A binder for this TrmH family tRNA/rRNA methyltransferase must cover a mixed surface, where greasy side chains lie among charges and exposed backbone. The problem is to bury the nonpolar groups without stranding the polar ones. All structures and binding effects described here come from prediction rather than measurement.

Target sequence: MANNVGAFSQFGLQRVAGQGRIAVFEDVVDHTNLGAGFRSAAALGVDAVLVTPRCADPLYRRSIRVSMGTVFQVPWTRVPWPEGIHLLREQGFVTAALALTEDSITLDELASLDYPNLALIFGTEGHGLQPSTLTAVDHVVRIPMGGGVDSLNIAAAAAVSFYATRPGR

Starting minibinder: MSEEREELIRLFRQRTIQNYQRQLDVLEELIEEADDDDHDDDDDDDDDDSEEERRRLEYMLAELRQKMNFMLSIFRPPSHQ

Predicted complex (target, then binder):
């Protein structure tokens, strides 16, 4: 019935079905990248966005414009970090951080596990995710790449991850 | 639940409420800027994109107010009982 109201309500979510995807942007300081991340989240049905304390302000005019106004459409809030990871897990979210590590699983492997509540965590290109984040999450997930490429822009990584993990795919 | 976890949840709820209010304020500013005199209401400085953008902003404002009202009804339980 209303089991999900507490957790989703704390993040401003309105879904009651017990299924959801949350995107977390960790320490994304570039307003353009942050705005593009919001736009991708909105376009691909992500239910809410969390930004960590060192992220740029999504309400800065550059972010609003790049997002095409989706910062007003996708529920979002700033969350204490890394403490927010534990809050997400307590609310039933599987936490998956996008990083290229030897122990990572692939994005396709993550999608195949079909978790009903998934939090996808993306860090800045220059420094990646904080070590405390990588230690605390349930999965570290990589996007396999070819041609010697070992990274994607955060907005591209987010869009690919949102598409791969769509419900009903 | 530990005192640390309860404080985290309380701060998170408070921050979420403040964040919705910030979004409302910014959206209202954008709407007011779209209504400033450099836009006039005459159709000649309008193309369909400009009028559609104002309408979209107003729709987003209405939706955002509904979301905030729903959230406030959940965060403020009527009583312990």
């Amino acid at each position: 019935m209303a089991n999900n109201v507490g957790a989703f309500s704390q993040f401003g979510l309105q879904r009651v079905a017990g299924q959801g995807r949350i995107a977390v942007f960790e320490d994304v300081v570039d307003h353009t990248n942050l705005g593009a991340g919001f736009r991708s989240a909105a376009a691909l049905g992500v239910d809410a966005v969390l930004v960590t304390p060192r992220c740029a302000d999504p309400l800065y005019r550059r972010s609003i414009r790049v997002s095409m106004g989706t910062v007003f459409q996708v529920p979002w809030t700033r969350v204490p970090w890394p403490e927010g990871i534990h809050l997400l897990r307590e609310q039933g979210f599987v936490t998956a951080a996008l990083a290229l590590t030897e122990d990572s699983i692939t994005l396709d492997e993550l999608a195949s596990l079909d978790y009903p509540n998934l939090a996808l965590i993306f860090g800045t290109e220059g420094h990646g995710l904080q070590p405390s984040t990588l230690t605390a999450v349930d999965h570290v997930v990589r996007i396999p790449m070819g041609g010697g490429v070992d990274s994607l822009n955060i907005a591209a990584a987010a869009a690919v991850s949102f598409y791969a993990t769509r419900p009903g795919r | 639940m530990s005192e640390e976890r309860e404080e985290l949840i309380r701060l998170f709820r408070q921050r979420t409420i403040q964040n919705y209010q910030r979004q409302l304020d910014v959206l209202e500013e954008l709407i007011e800027e779209a209504d400033d005199d450099d836009h006039d209401d005459d159709d000649d400085d309008d193309d369909d994109d400009s009028e559609e953008e104002r309408r979209r902003l107003e729709y987003m404002l209405a939706e955002l107010r509904q979301k905030m009202n729903f959230m406030l009804s959940i965060f403020r339980p009527p009583s312990h009982q």

The binder meets the target mainly through two helices. Changes are always to the binder, and each mutant is made from and compared with the working design, the best so far.

## Positions 8 and 20

What happens when Leu8 goes to Glu and Tyr20 to Ile, both in the first helix?

The mutant underperforms badly in silico. Leu8 rests on target Pro80 and Glu83, whereas Glu only grazes Glu83 and Leu87, plausibly a poor place for another acid. Ile20 loses the tyrosine's faint touch on target Pro75, and the binder shifts. Either change could be responsible.

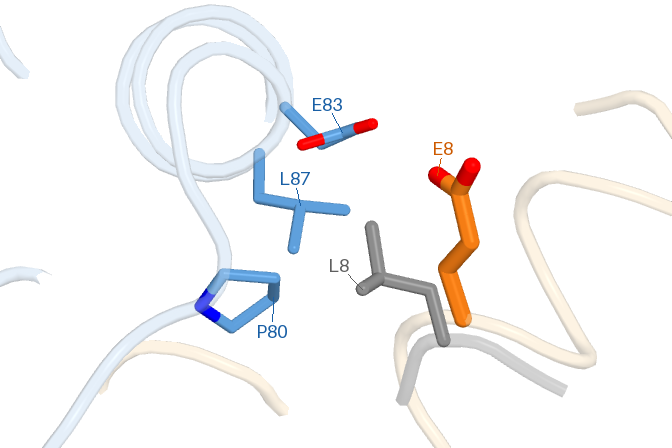
Leu8 to Glu near target Pro80, Glu83 and Leu87, with the old side chain gray, the new orange and target residues blue. Dashes in these pictures mark polar contacts in a single prediction; some don't hold up in repeat predictions, and the text doesn't count them.

## Positions 8, 19 and 23

How do Leu8 to Thr, Asn19 to Asp and Gln23 to Met fare together?

They rank lower. Thr8 keeps target Pro80 but trades Glu83 for Leu87. Asp19 exchanges a hydrogen bond to the target's Trp76 backbone for bonds to Thr77 and the Arg78 backbone. Met23 keeps glutamine's neighbors. The binder moves and its Phe12 leaves target Gln10 and Phe11, but no single cause stands out.

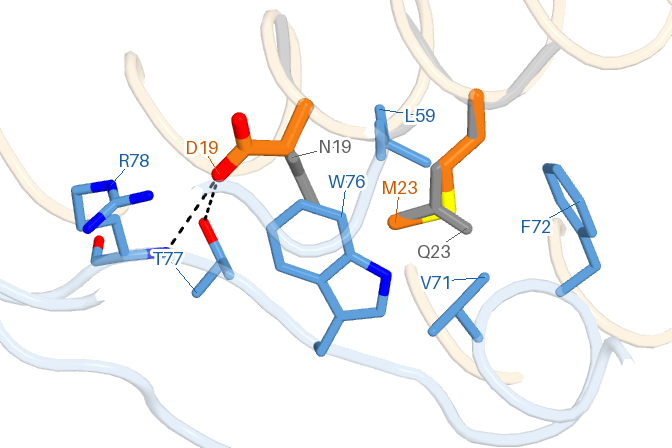
Gln23 to Met and Asn19 to Asp, with target Leu59, Phe72 and Trp76 to Arg78.

## Positions 8, 27 and 75

What about Leu8 to Tyr, Leu27 to Met and Phe75 to Glu?

Predicted binding is far worse. Tyr8 loses target Pro80, while Met27 still lies against target Phe72. In the loop after the second helix, Glu75 gives up phenylalanine's contact with target Gln10. Lost packing at both spots may contribute.

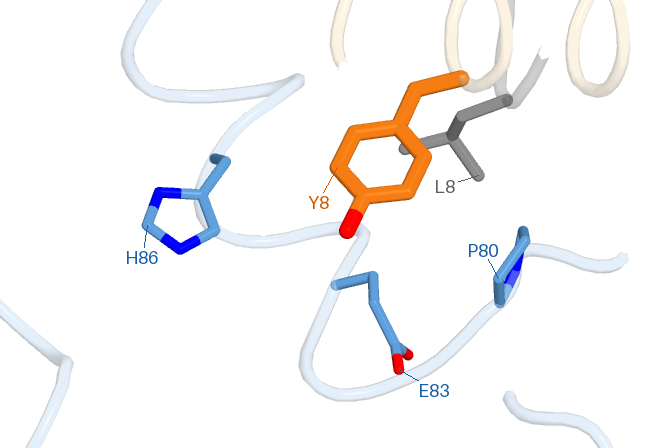
Leu8 to Tyr beside target Pro80, Glu83 and His86.

## Positions 19 and 74

Where do Asn19 to Asp and Ile74 to Leu leave the design?

This mutant outperforms the start in silico and becomes the working design. Asp19 again bonds to target Thr77 and the Arg78 backbone, a natural role for a carboxylate, which accepts hydrogen bonds well. Leu74 touches target Ser9 as isoleucine did. Asp19 is the more visible explanation, though it is not isolated and also appeared in a lower-ranking mutant.

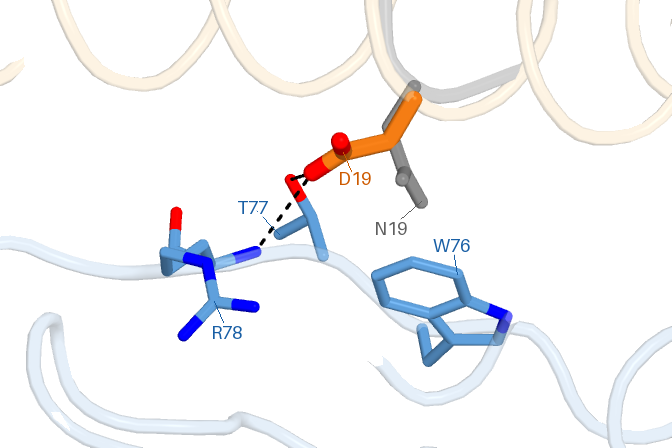
Asn19 to Asp against target Trp76, Thr77 and Arg78.

## Positions 11 and 67

What follows from Leu11 to Arg with Lys67 to Ile?

The ranking hardly moves, so neither is kept. Arg11 reaches target Pro80, where leucine had no steady contact. Ile67, in the second helix, replaces a hydrogen bond to the target's Gln73 backbone with packing against Gln73 and Pro75. Gains and losses may cancel as the binder resettles.

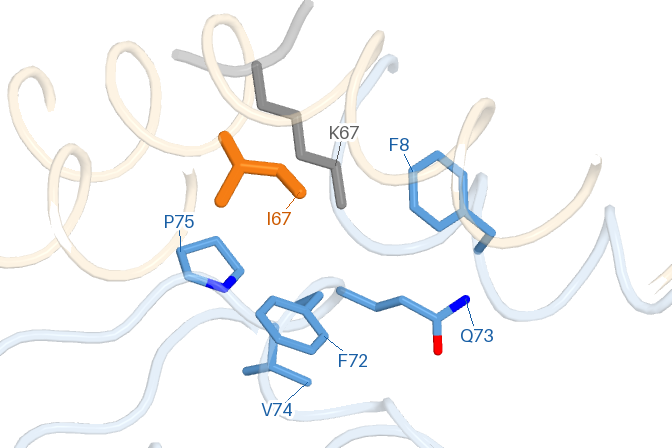
Lys67 to Ile, with target Phe8 and Phe72 to Pro75.

## Positions 18, 23 and 57

How does the model judge Gln18 to Ala, Gln23 to Thr and Leu57 to Arg?

It finds the mutant less likely to bind. Positions 18 and 57 stay clear of the target. Thr23 keeps target Leu59 and Phe72 but hydrogen-bonds to Trp76 instead of packing there, and the binder shifts. Both mutants replacing Gln23 rank lower, hinting that glutamine fits this spot, though each has other changes.

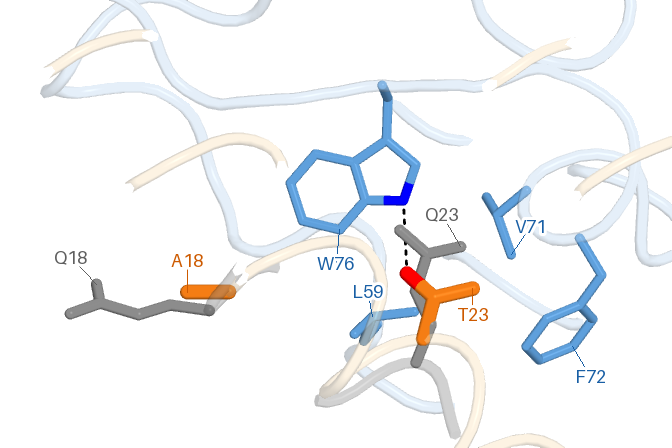
Gln23 to Thr and Gln18 to Ala, with target Leu59, Val71, Phe72 and Trp76.

## Positions 5, 74 and 76

What is the effect of Arg5 to Gln, Leu74 to Tyr and Arg76 to Met?

Predicted binding is about the same, and the working design stays. Gln5 forfeits a salt bridge to target Glu90, the larger Tyr74 adds target Val5 to Ser9, and position 76 remains out of contact. The bridge may be dispensable, or its loss offset.

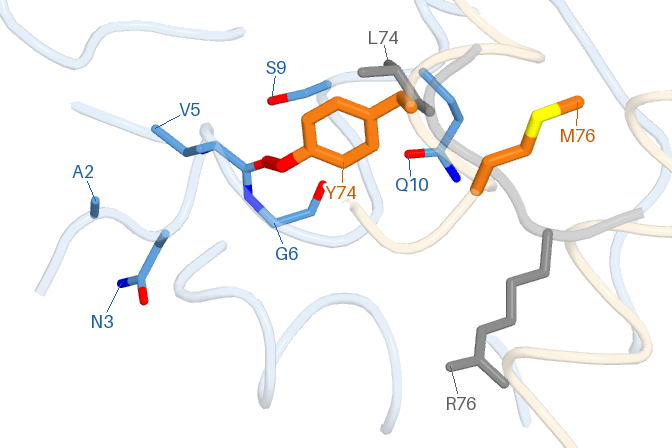
Leu74 to Tyr and Arg76 to Met near target Val5, Ser9 and Gln10.

## Positions 11, 12 and 60

What comes of Leu11 to Arg, Phe12 to Tyr and Met60 to Asp?

The mutant is predicted to bind better, and all three are carried forward. Tyr12 keeps target Thr77 and Val79, leaves Ala7, Phe8 and Leu50, and gains Pro80, which Arg11 brushes. Asp60 retains target Phe72 but not Gln73. The binder shifts, letting its Tyr20 and Lys67 bond to the backbones of target Trp76 and Phe72, respectively. This new seating may explain the gain, which belongs to the combination.

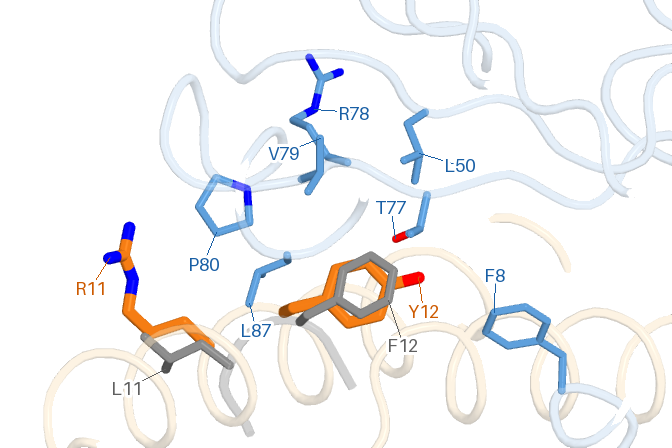
Phe12 to Tyr and Leu11 to Arg, with target Leu50, Thr77, Val79 and Pro80.

## Positions 32, 66 and 67

How do Glu32 to Ala, Gln66 to Ala and Lys67 to Ile compare?

They rank far lower. Position 32 touches nothing either way, and Ala66 loses target Phe11. Ile67 loses lysine's bond to the target's Phe72 backbone and its packing on Gln73 and Pro75. Binder Tyr20 also leaves target Trp76 as the helices move. Ile67 was tolerated earlier, so any cost probably depends on the seating or the accompanying changes.

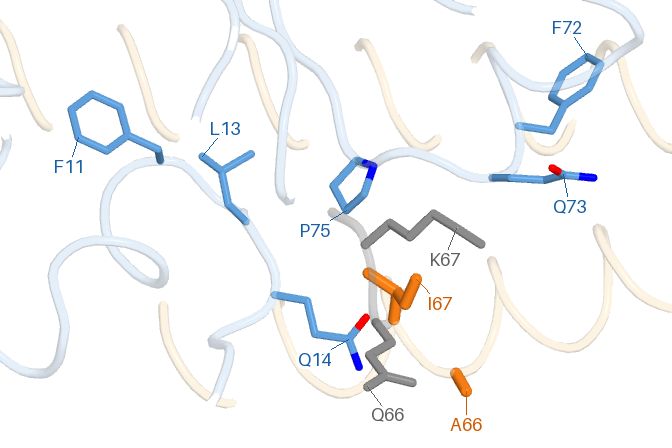
Lys67 to Ile and Gln66 to Ala, with target Phe11, Phe72, Gln73 and Pro75.

## Positions 8, 73 and 76

What do Leu8 to Phe, Ser73 to Lys and Arg76 to Lys do?

Expected affinity is essentially unchanged, and none is adopted. Phe8 keeps target Pro80 and Glu83 and spreads onto Val79, Gly84 and Leu87. Lys73 reaches target Phe11, while Lys76 remains peripheral. The patch apparently accommodates a ring, but extra contact brings no clear benefit.

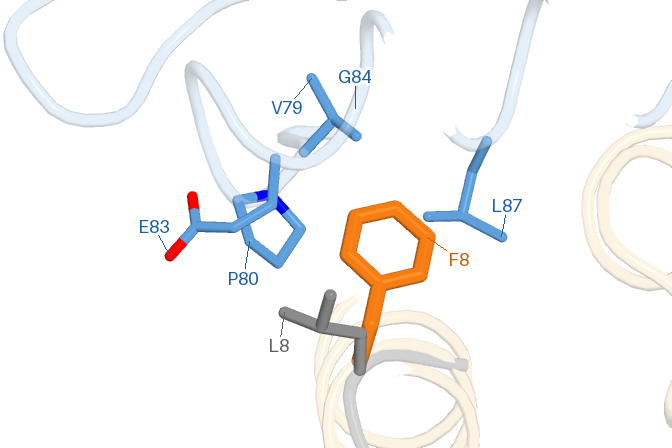
Leu8 to Phe among target Val79, Pro80, Glu83, Gly84 and Leu87.

## Positions 15 and 61

What results from Arg15 to Gln with Leu61 to Ile?

The mutant ties in silico and is set aside. Gln15 still lies against target Arg78 but no longer puts two positive charges together, and position 61 stays off the interface. That repulsion seems to cost little, perhaps because water screens it.

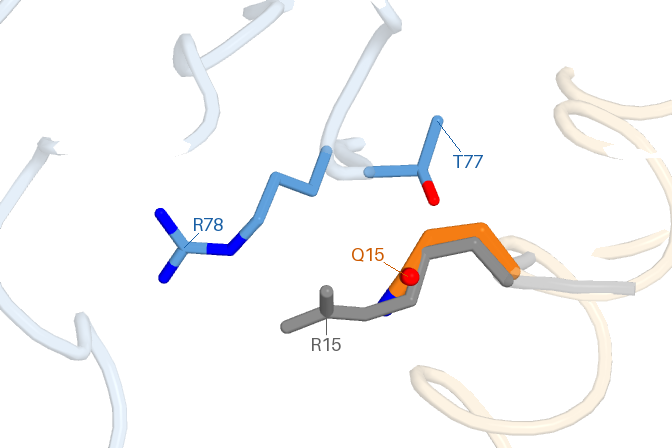
Arg15 to Gln beside target Thr77 and Arg78.

## Positions 12, 67 and 70

How do Tyr12 to Glu, Lys67 to Leu and Phe70 to His turn out?

They are expected to reduce affinity sharply. Glu12 abandons target Thr77, Val79 and Pro80, a largely nonpolar surface ill suited to a carboxylate. Leu67 keeps target Pro75 but cannot form lysine's hydrogen bond, and His70 loses Pro75. The binder moves and its Leu8 detaches too, so the damage may be shared.

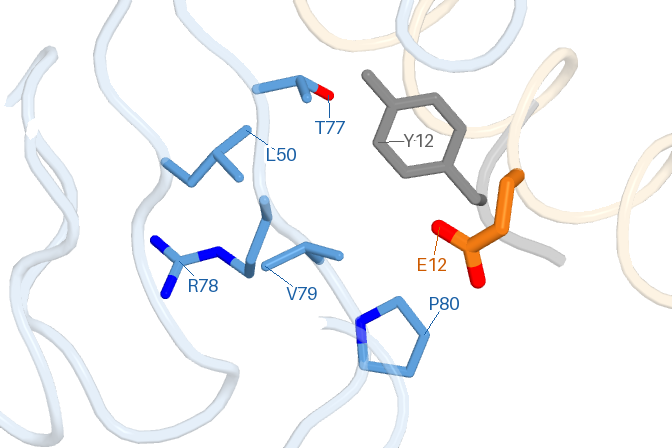
Tyr12 to Glu, with target Leu50 and Thr77 to Pro80.

## Positions 5, 66 and 76

Where do Arg5 to Glu, Gln66 to Ser and Arg76 to Pro rank?

About level, leaving the working design in place. Glu5 faces target Glu90 with like charge but gains a hydrogen bond to His86. Ser66 loses target Phe11, and Pro76 grazes target Gln91 as arginine did. Neither the salt bridge nor Gln66 looks essential, and binder Tyr20 also leaves target Trp76 without evident penalty.

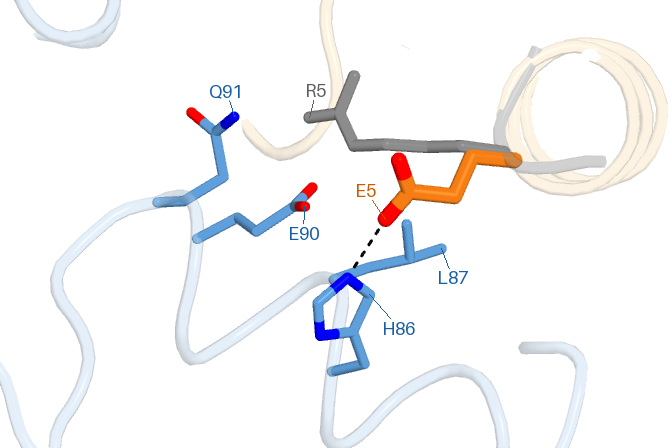
Arg5 to Glu near target His86, Leu87, Glu90 and Gln91.

## Positions 19, 74 and 76

What happens with Asp19 to Asn, Leu74 to Pro and Arg76 to Gln?

The mutant is much less likely to bind, by the model. Asn19 loses the bonds to target Thr77 and Arg78, and Gln76 stays marginal. Leu74, which in the working design sits against target Ile22, Leu50 and Phe93, gives way to a proline that touches none of them. Proline also disrupts helices, making it a plausible cause of the shift and the drop.

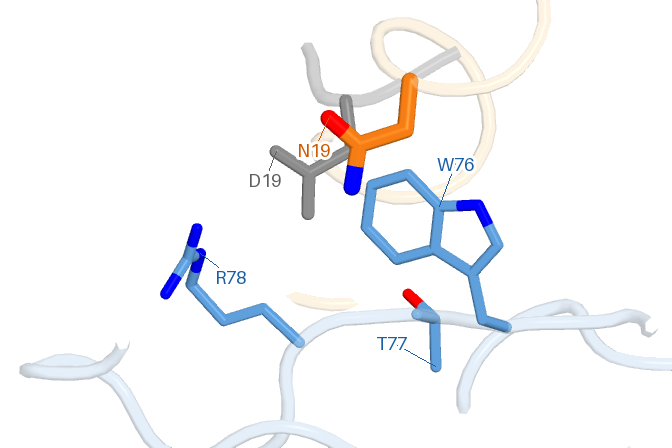
Asp19 to Asn against target Trp76, Thr77 and Arg78.

## Positions 5, 16 and 19

How about Arg5 to Tyr, Thr16 to Leu and Asp19 to Glu?

Predicted binding is worse. Tyr5 trades the salt bridge for packing along target His86, Leu87 and Glu90. Leu16 lacks the hydroxyl that bonded to target Thr77, and the longer Glu19 misses both Thr77 and the Arg78 backbone. Since position 5 has tolerated other changes, the unpaired polar groups on this strand are the likelier problem.

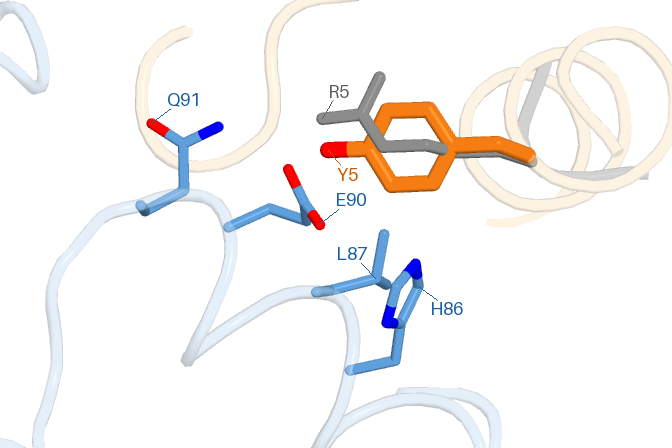
Arg5 to Tyr beside target His86, Leu87, Glu90 and Gln91.

## Positions 8 and 69

What do Leu8 to Val and Asn69 to Glu bring?

No clear difference in rank, so neither is retained. Val8 preserves the contacts with target Pro80 and Glu83, and position 69 makes none before or after. A smaller nonpolar side chain seems sufficient at position 8.

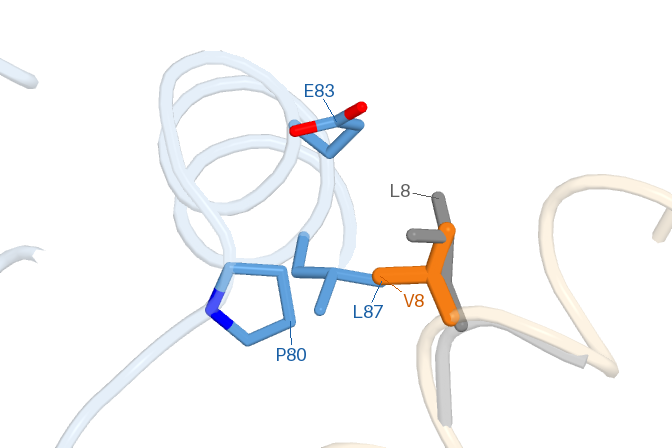
Leu8 to Val against target Pro80, Glu83 and Leu87.

## Positions 65 and 76

How does Arg65 to Trp with Arg76 to Val perform?

On a par in silico, and the working design stands. Trp65, like arginine, finds no steady partner, and Val76 only skims target Gln91. Both probably lie too far out for their chemistry to matter.

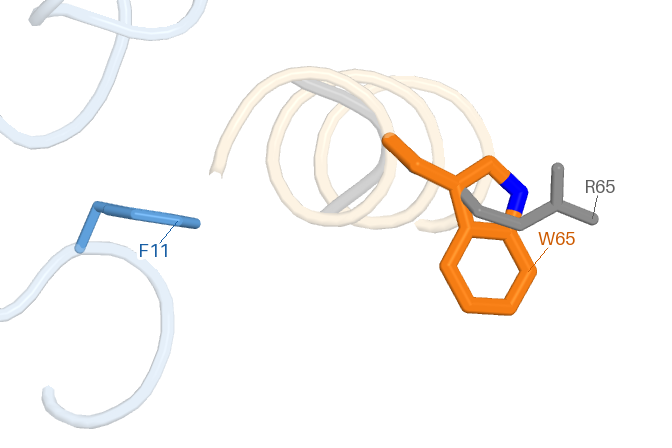
Arg65 to Trp, shown with target Phe11.

## Positions 19, 60 and 66

What is the outcome of Asp19 to Asn, Asp60 to Phe and Gln66 to Ser?

Predicted affinity holds steady, and none is kept. Asn19 swaps the bonds to target Thr77 and Arg78 for one to the Trp76 backbone, which binder Tyr20 releases. Phe60 adds target Gln73 to Phe72, and Ser66 loses target Phe11. Neither aspartate appears indispensable, which strengthens the suspicion that Pro74 drove the earlier drop.

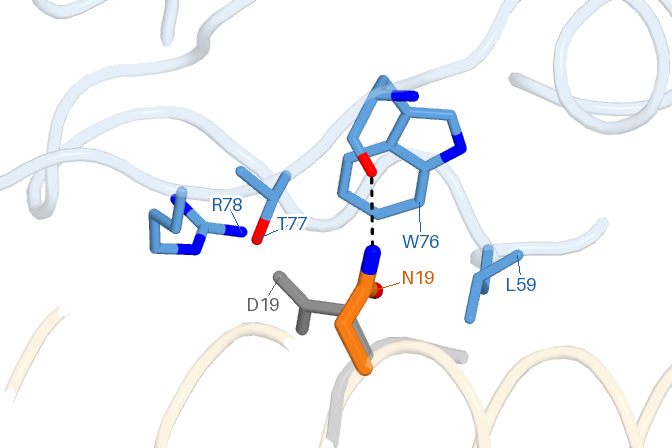
Asp19 to Asn, with target Leu59, Trp76, Thr77 and Arg78.

## What the predictions favor

The best design carries Leu11 to Arg, Phe12 to Tyr, Asn19 to Asp, Met60 to Asp and Ile74 to Leu. It ranks far higher than the start, with a confidently modelled interface.

Final sequence: MSEEREELIRRYRQRTIQDYQRQLDVLEELIEEADDDDHDDDDDDDDDDSEEERRRLEYDLAELRQKMNFMLSLFRPPSHQ

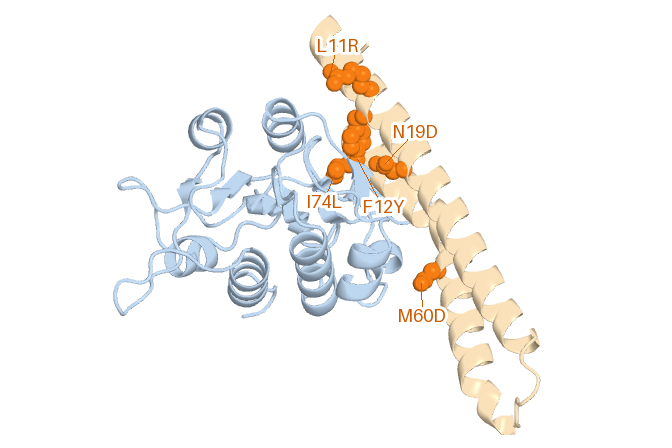
The final complex, with the target pale blue, the binder pale orange and side chains that differ from the start as orange spheres.

Because changes came in groups, individual preferences are inferences. Along the target strand from Trp76 to Arg78, the predictions favor short hydrogen-bonding side chains: Thr at binder position 16 and Asp or Asn at 19, with Gln23 nearby. Around target Val79 and Pro80, they favor an aromatic ring at 12 and a nonpolar residue at 8, whether Leu, Val or Phe.

Farther along, binder Lys67 supplies a hydrogen bond to the target's Phe72 backbone, Phe70 covers target Pro75, and Leu74 and Phe75 meet nonpolar target surface. Binder Val26, Leu27 and Leu30 cover target Phe72, while Arg22 pairs with target Asp57, and Glu29 and Glu33 with target Arg61, though these contacts are largely untested. Binder positions 5, 15, 60, 65, 69 and 76 appear tolerant.

The predictions argue against acids at binder positions 8, 12 and 75, proline at 74, replacing Lys67 with an aliphatic residue in the final seating, and giving up the hydrogen bonds at 16 and 19 together.